# An antibody Fv against coproporphyrinogen III oxidase

The target was a sequence from Flavobacterium coproporphyrinogen III oxidase, possibly a single domain.

Target: MKIRFSENELNFLKSTLFKEKINLDLTLIKEEMTNISDDFADEIRDWALEKQQVVGFDENYELTKEGKILENIIDKLCN

Starting Fv: VH: QVQLKESGPGLVAPSQSLSITCTVSGFSLTYALIHWVRQPPGKGLEWLGVIWHDGKTYYNSALMSRLSINRDNSKSQVFLKLNSLQTDDTAIYYCARVEKRRSRLTMYWGQGTLVTVSA VL: DIQMTQSPASLSASVGETVTITCRASENIDKHVAWYQHKQGKSPQLLVYNANKLAEGVPSRFSGSGSGTQFSLKINSLQPEDFGSYYCQHPNMKQNTFGGGTKLEIK

Predicted structure:
């Protein structure tokens, strides 16, 4: 699987995913990722889906800045 | 599939306490908000409170002195407790989950449980 | 606390007619209004969120409008299954407020 993250998406993953998913090889997280396993992509996507429910919406159910970033990450990992 | 089911005592005497259990399946409480809503007979819907994914709670200010919401994540259960019951606490009680995916809002409701407060 | 004032309290109409239910918020809530249908013996069903967005599976004869403090739910070409009660709501993760409801009776 080949995935390209924006700088904002990459920075978000590094500042959040790294602290929460210590069992992943986080050195594989970079702007352009090629030949990543389906299992690796699935782990990040599942984390992002759960994180979206926690930080992705404000109290009026509007997307936060984090929610917009997470939505793009999820979309890129579903292909 | 997401499911919620309320289980309550049916009939309770005034001045006692009401306990209702919402049992959920198809999702983890650690990633969800669970709301409680009731409808007295012949009246409208009344929001009671919410428990957040992290266990924080917020209550209807009119009821907050008598109301508590707790949970047991390992049993997938959320509990509503209402103290000092009066007959006007008679209602159908619902638990509900709000979920957002891909910018769509989805609501999942339990079927409701009738609680009658009567001498 | 935000209050939602809904009108009318009851409404009677024939199949095929168009009806409108209104809701006024006590302060500016932008577009943060939802509309529910509630039939006796059933769970409430979300019709509209964010003032004008239809929930999944809701027929296009339902529509919502408004912003700020004034909101409406419109039902075009009423069907027999549309009878029941309707509620506006200001949905919020810390506090929710329902309107008083509108009982829609089909003639």
């Amino acid at each position: 699987m080949k995935i390209r993250f924006s700088e904002n998406e990459l920075n978000f993953l590094k500042s959040t995913l790294f602290k929460e998913k210590i069992n992943l090889d986080l050195t594989l997280i970079k702007e352009e990722m090629t030949n990543i396993s389906d299992d690796f992509a699935d782990e990040i996507r599942d984390w992002a889906l759960e994180k979206q429910q926690v930080v992705g919406f404000d109290e009026n159910y509007e997307l936060t800045k984090e929610g917009k970033i997470l939505e793009n990450i999820i979309d890129k990992l579903c292909n | 599939q997401v499911q919620l089911k309320e289980s309550g005592p049916g009939l309770v005497a005034p001045s006692q306490s009401l306990s209702i259990t919402c049992t959920v399946s198809g999702f983890s409480l650690t990633y969800a908000l669970i709301h409680w809503v009731r409808q007295p007979p012949g009246k409208g819907l009344e929001w009671l409170g919410v428990i957040w994914h992290d266990g924080k709670t917020y209550y209807n200010s009119a009821l907050m002195s008598r109301l508590s919401i707790n949970r047991d994540n390992s049993k997938s259960q959320v509990f509503l407790k209402l103290n000092s019951l009066q007959t006007d606490d008679t209602a159908i009680y619902y638990c509900a989950r709000v979920e957002k995916r891909r910018s769509r809002l989805t609501m999942y409701w339990g079927q409701g449980t009738l609680v009658t407060v009567s001498a | 606390d935000i209050q939602m004032t809904q009108s009318p309290a009851s409404l009677s109409a024939s199949v095929g007619e168009t009806v409108t239910i209104t809701c006024r918020a006590s302060e500016n809530i932008d577009k943060h209004v939802a509309w529910y249908q509630h039939k006796q013996g059933k769970s409430p069903q979300l019709l509209v969120y964010n003032a004008n967005k239809l929930a999944e599976g809701v027929p296009s004869r339902f529509s919502g409008s408004g912003s700020g403090t004034q909101f409406s739910l419109k039902i075009n070409s009423l069907q027999p299954e549309d009878f029941g009660s309707y509620y506006c709501q200001h949905p919020n993760m810390k506090q929710n407020t329902f309107g008083g409801g509108t009982k829609l009776e089909i003639k």

Every structure and binding effect described here was computed, not measured. Numbering is sequential along each chain; binder residues are marked VH or VL, and unmarked residues belong to the target.

The starting Fv sat across a helical surface and an adjoining loop. On the helices, VH Tyr31 packed against Glu50 and Val54, and VH Arg102 formed a salt bridge with Asp75. In the loop, Tyr61 was surrounded by VH His35, Val98 and Lys100 and VL Pro91 and Met93, while VL Asn92 and Lys94 held Glu59. Each mutant was compared with the parent sequence, the best design up to that point.

## 1. VH Y31P and VL P91S/M93Y

Of the two, parent and mutant, the parent was predicted to bind far better. The mutant could not be placed reliably. Its mutations replaced the ring against Val54 and two VL residues against Tyr61, so none could be blamed individually.

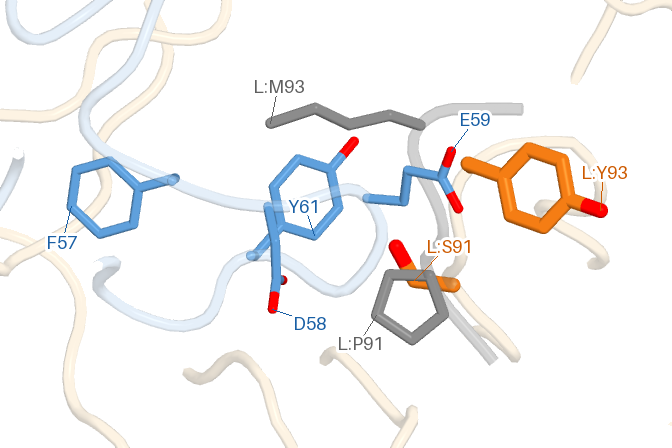
VL P91S/M93Y near target Phe57, Glu59 and Tyr61, with old side chains gray, new ones orange and target residues blue. Here and below, any dashes link polar atoms that lie close in one sampled model; a bond that most other predictions lack is treated as absent in the text.

## 2. VH Y31E/R102L and VL N92F

This mutant showed a large loss in predicted affinity, with no dependable binding mode. Leucine could not keep the Asp75 salt bridge, phenylalanine lacked asparagine's side-chain hydrogen bonding to the loop, and VH Glu31 may have repelled Glu50.

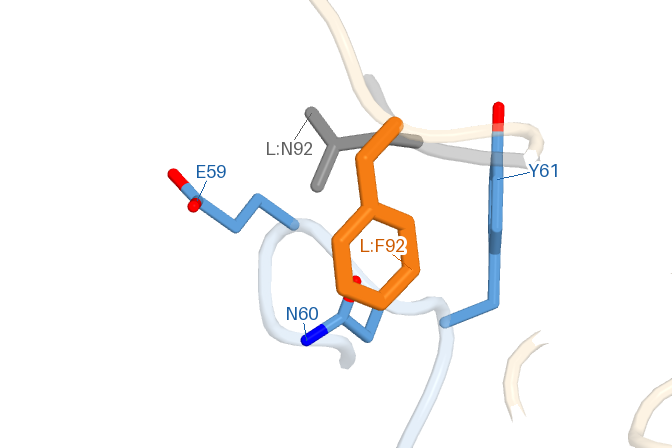
VL N92F laid onto the parent's pose, beside target Glu59, Asn60 and Tyr61.

## 3. VH Y31L/L105Y

These mutations left predicted binding about the same, and the parent stayed. VH Leu31 kept Glu50 but lost Val54, while VH Tyr105 packed against Tyr61, which leucine had only grazed. The changes may have offset each other.

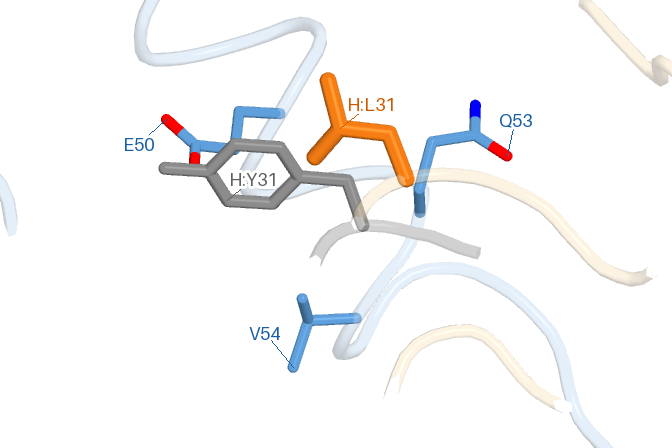
VH Y31L beside target Glu50, Gln53 and Val54.

## 4. VL P91W

Grafting P91W onto the parent left its modelled grip essentially unchanged, and it was not kept. Tryptophan packed against Tyr61 as proline had. VL Asn50 gained a hydrogen bond to the Tyr61 backbone as VH Lys100 lost one, suggesting that the extra bulk merely redistributed contacts.

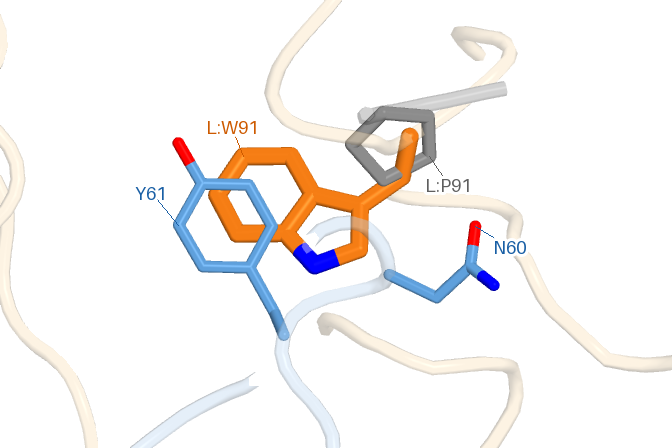
VL P91W beside target Asn60 and Tyr61.

## 5. VH H53R/S103H and VL M93N

Between this mutant and the parent, the predicted advantage lay with the parent. VH His53 had packed against Val54, VH Ser103 had skimmed Leu63, and VL Met93 had lain along the loop. Their more polar or bulkier replacements may have disturbed that packing, but no trustworthy pose emerged.

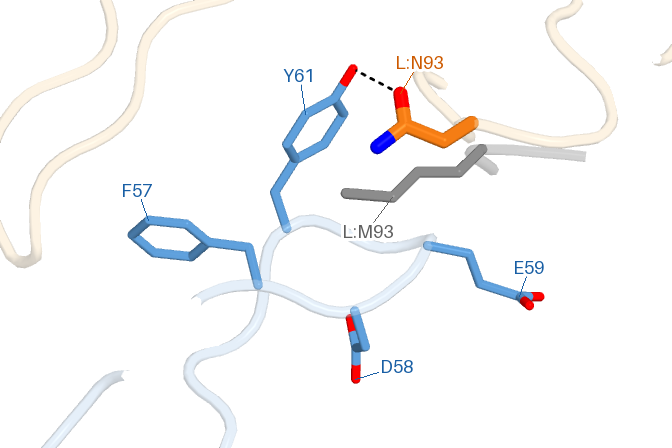
VL M93N near target Phe57, Asp58, Glu59 and Tyr61.

## 6. VH K100R and VL M93K

This pair brought a gain in predicted affinity and became the parent. VL Lys93 retained most of methionine's packing and added a hydrogen bond to the Phe57 backbone; a long chain with a positive tip plausibly suited this acidic loop. VH Arg100 kept lysine's hydrogen bonds but lost its Tyr61 packing. Elsewhere, VH Tyr31 reached Glu20 and Lys51.

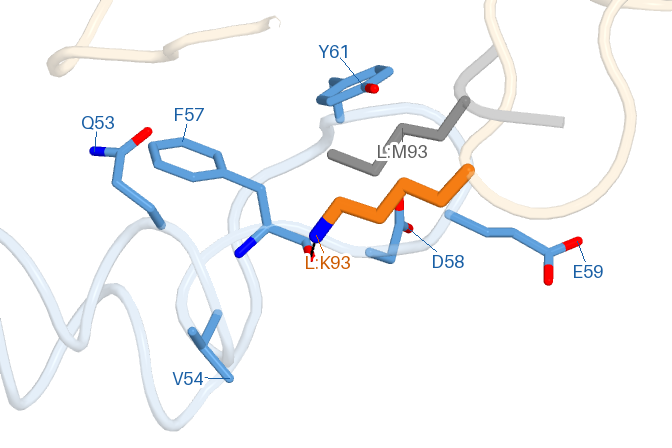
VL M93K among target Gln53, Phe57, Asp58, Glu59 and Tyr61.

## 7. VH F27D/R100Q/L105I

With these mutations the Fv was expected to bind no differently, so the parent stayed. VH Gln100 preserved the hydrogen bonds and, like VH Ile105, packed against Tyr61, suggesting that charge was dispensable at VH 100. Meanwhile, VH Asp27 made no stable contact, and VH Tyr31 lost Glu20 and Lys51.

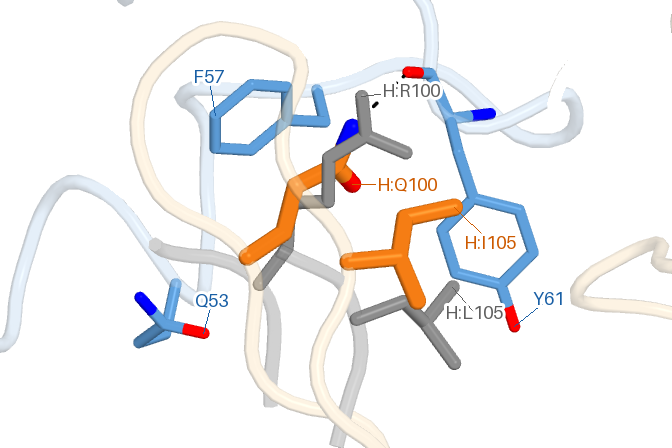
VH R100Q/L105I beside target Gln53, Phe57 and Tyr61.

## 8. VH R100K

Restoring lysine improved the modelled grip and gave a new parent. VH Lys100 regained Tyr61 packing while keeping both hydrogen bonds, perhaps fitting better than arginine's broad guanidinium group. Only VL M93K now differed from the start, so it accounted for the progress.

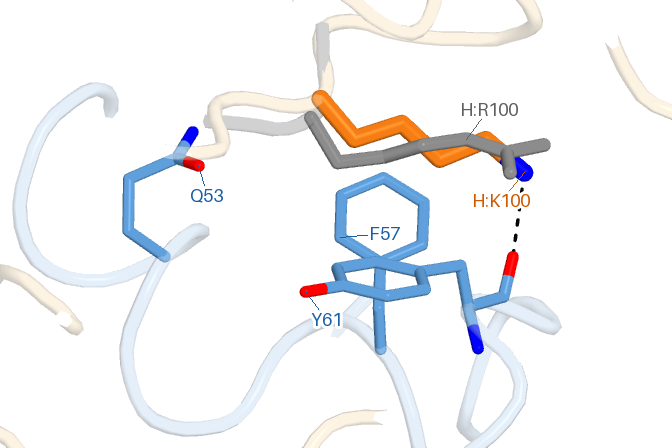
VH R100K beside target Gln53, Phe57 and Tyr61.

## 9. VH E99R/R101V/L105I

Set against the parent, this mutant was the better predicted binder and replaced it. VH Glu99 had only brushed Gln53; arginine packed against it and formed a salt bridge with Glu50, a plausible source of the gain. VH Val101 remained marginal near Leu49, and VH Ile105 packed against Tyr61, as leucine did in the parent.

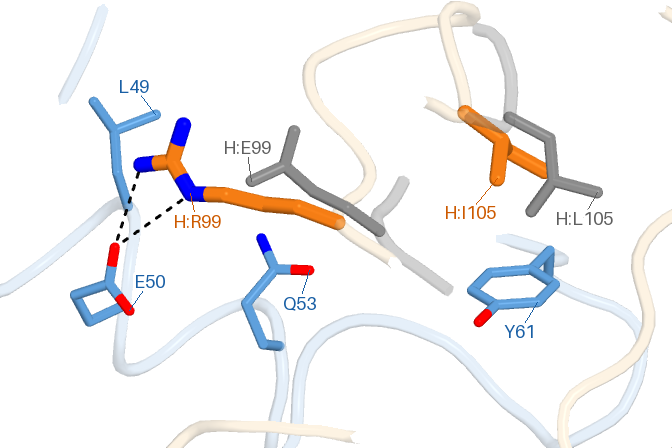
VH E99R/L105I near target Leu49, Glu50, Gln53 and Tyr61.

## 10. VL H32Y/K53R

Predicted affinity showed no real change, and the parent stayed. VL Tyr32 kept histidine's hydrogen bond to Glu62 and added packing against Asn60 and Glu62, while VL 53 remained out of contact. The added contacts brought no evident benefit.

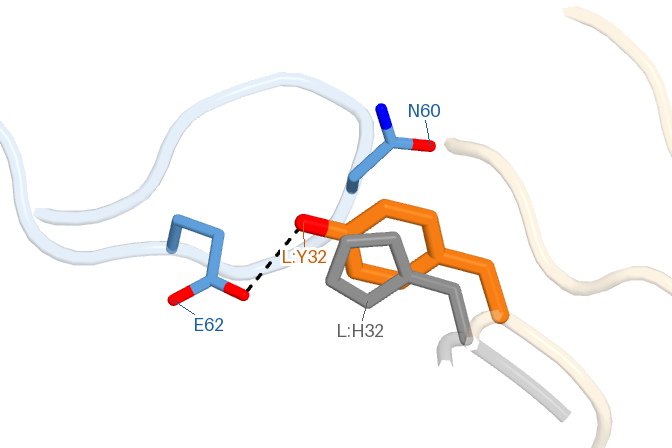
VL H32Y beside target Asn60 and Glu62, with the parent laid onto the new pose.

## 11. VL N96S

N96S made little difference to predicted binding and was set aside. Neither residue touched the target steadily. Indirectly, VL Lys31 gained a salt bridge with Glu62 while VH Lys100 and Ile105 lost Tyr61 packing, possibly an even trade.

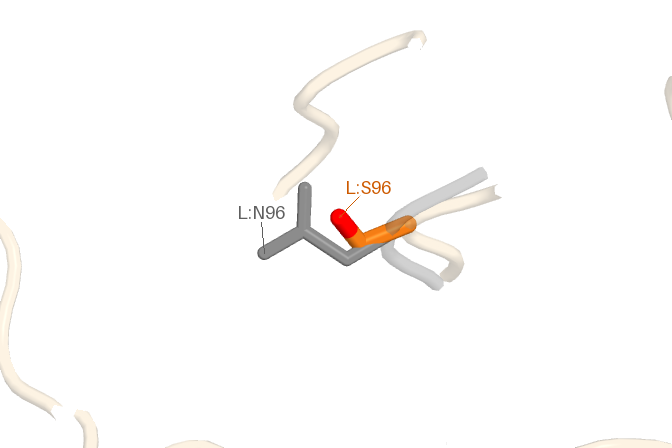
VL N96S with the parent laid onto the new pose and no target residue close enough to draw.

## 12. VH R99E

Putting glutamate back loosened the modelled grip, so arginine stayed. The Glu50 salt bridge and Gln53 packing disappeared, leaving one acid near another. This single mutation isolated the value of VH Arg99, most likely its complementary charge and reach.

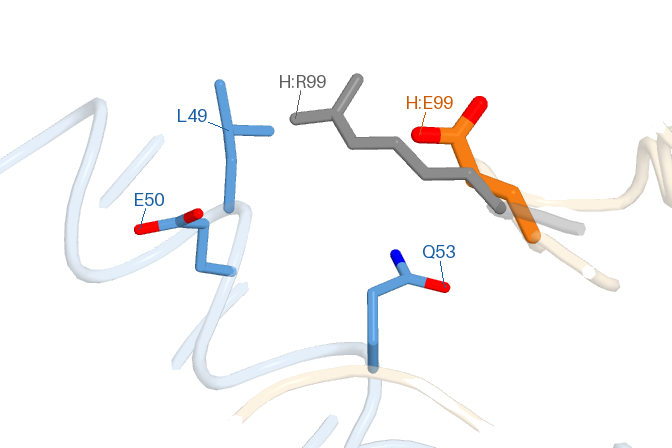
VH R99E near target Leu49, Glu50 and Gln53.

## 13. VH Y31V/R99Y

Of the two sequences, the parent was expected to bind better. VH Tyr99 packed against Gln53 but could not form the salt bridge. VH Val31 kept Glu50 and Val54 but lost Lys51 and the Glu20 hydrogen bond. Either loss could have contributed.

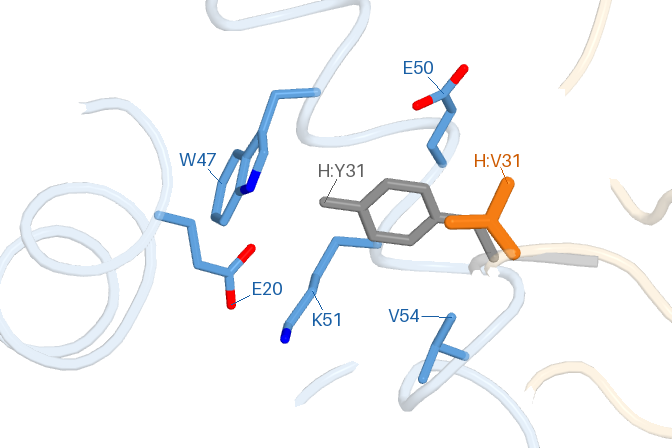
VH Y31V near target Glu20, Glu50, Lys51 and Val54.

## 14. VH F27V/Y31L/I105E

This mutant suffered a large drop in predicted affinity and had no reliable pose. VH Y31L had been tolerated in mutant 3, albeit in another background. Suspicion therefore also fell on placing a charge where VH Ile105 had met Tyr61, and on shrinking VH Phe27, which may have supported its loop.

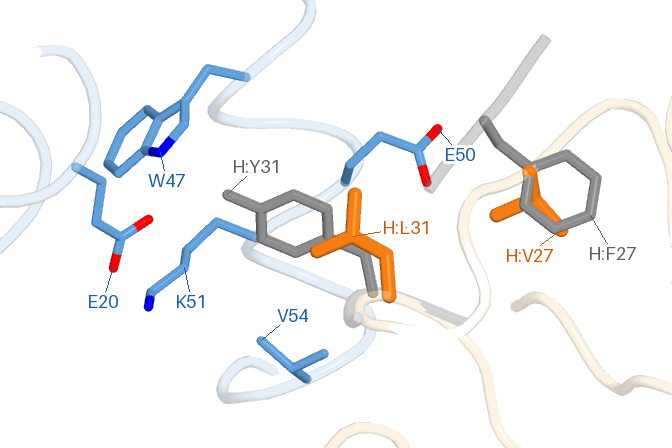
VH F27V/Y31L near target Glu20, Trp47, Glu50, Lys51 and Val54.

## 15. VH M107V and VL D30K/H32Y

These mutations left the Fv binding much as before in the model, and were not kept. VH 107 and VL 30 made no lasting target contact before or after. VL Tyr32 again added packing against Asn60 and Glu62, but VH packing against Val54 and Tyr61 diminished.

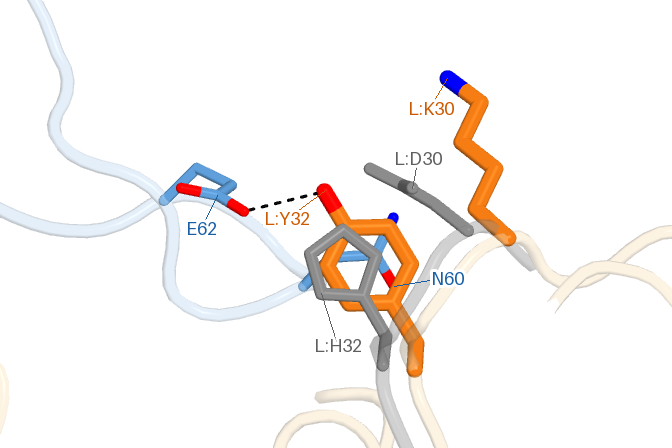
VL D30K/H32Y near target Asn60 and Glu62, with the parent laid onto the new pose.

## 16. VL K93S

Introducing serine left the predicted grip about unchanged, and lysine stayed. VL Ser93 lost the hydrogen bonds to the Gln53 and Phe57 backbones and much packing, but kept Tyr61 and the backbone pairing with Glu59. A further hydrogen bond to the Glu59 backbone and new contacts by VL neighbours may have compensated. Lysine's length and charge were apparently not essential.

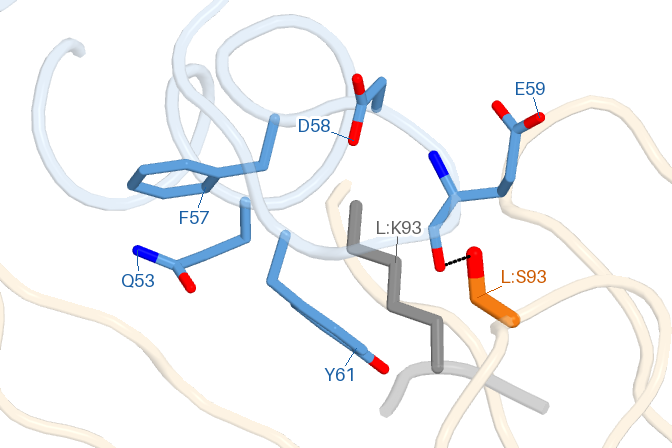
VL K93S beside target Gln53, Phe57, Asp58, Glu59 and Tyr61.

## 17. VH L33I/R97N/V98I

Here the parent was again the stronger predicted binder. Both isoleucines gained packing against Phe57, but VH Asn97 lost arginine's salt bridge with Glu50. The pose shifted, also breaking the VH Arg99 salt bridge and the hold of VH Lys100 on Tyr61. Extra hydrophobic contact seemingly could not repay these losses.

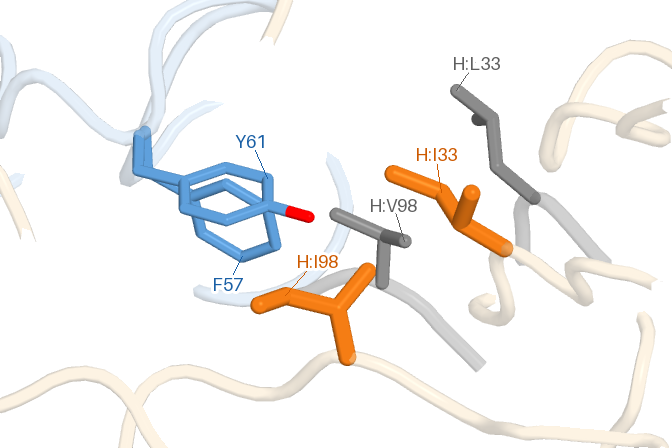
VH L33I/V98I near target Phe57 and Tyr61, with the parent laid onto the new pose.

## 18. VH F27M/L33V/I105V

Predicted affinity fell sharply, and the parent stayed. VH 27 and 33 remained peripheral, and VH Val105 still packed against Tyr61. VH Tyr31 lost Val54, and VL Lys93 lost some loop contacts, but these modest changes did not explain so large a drop.

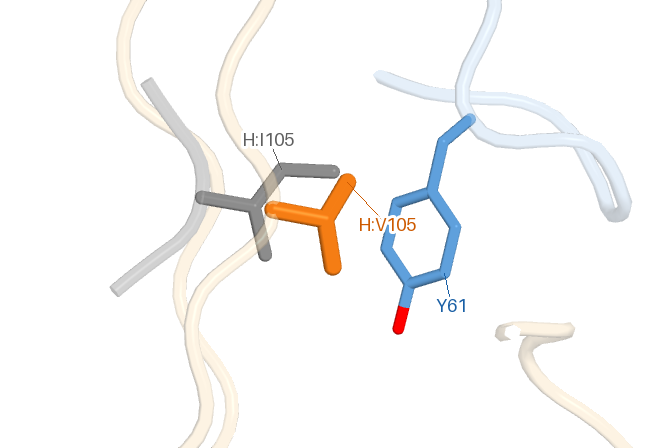
VH I105V beside target Tyr61.

## The resulting design

Mutant 9 was the best overall, carrying VH E99R/R101V/L105I and VL M93K relative to the start. It was predicted to bind far better than the starting Fv, with moderate confidence in the modelled interface.

Final Fv: VH: QVQLKESGPGLVAPSQSLSITCTVSGFSLTYALIHWVRQPPGKGLEWLGVIWHDGKTYYNSALMSRLSINRDNSKSQVFLKLNSLQTDDTAIYYCARVRKVRSRITMYWGQGTLVTVSA VL: DIQMTQSPASLSASVGETVTITCRASENIDKHVAWYQHKQGKSPQLLVYNANKLAEGVPSRFSGSGSGTQFSLKINSLQPEDFGSYYCQHPNKKQNTFGGGTKLEIK

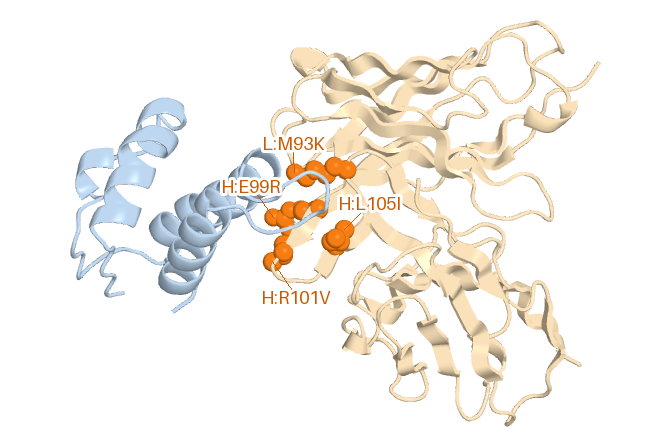
The final complex, with the target pale blue, the binder pale orange and side chains that differ from the start as orange spheres.

## What the target wants

The predictions favored positive side chains facing the acidic helical surface: VH Arg97 and Arg99 at Glu50, and VH Arg102 at Asp75. Of these, only VH Arg99 was tested alone. Nearby, VH Tyr31 offered a ring for packing and a hydrogen bond to Glu20.

In the loop, they favored nonpolar packing around Tyr61 combined with hydrogen bonds to the target backbone. Lysine beat arginine at VH 100, and VH 105 accommodated hydrophobic residues. At VL 93, lysine beat methionine and serine did about as well, both hydrogen bonding to the loop backbone. VL Asn92 and Lys94 completed the hold on Glu59.

Extra aromatic bulk at VL 32 or 91 offered no predicted gain. The predictions argued against an acid at VH 99 and, less certainly because the mutations came in groups, against removing the salt bridges, placing a charge at VH 105, or trimming several hydrophobic VH residues at once.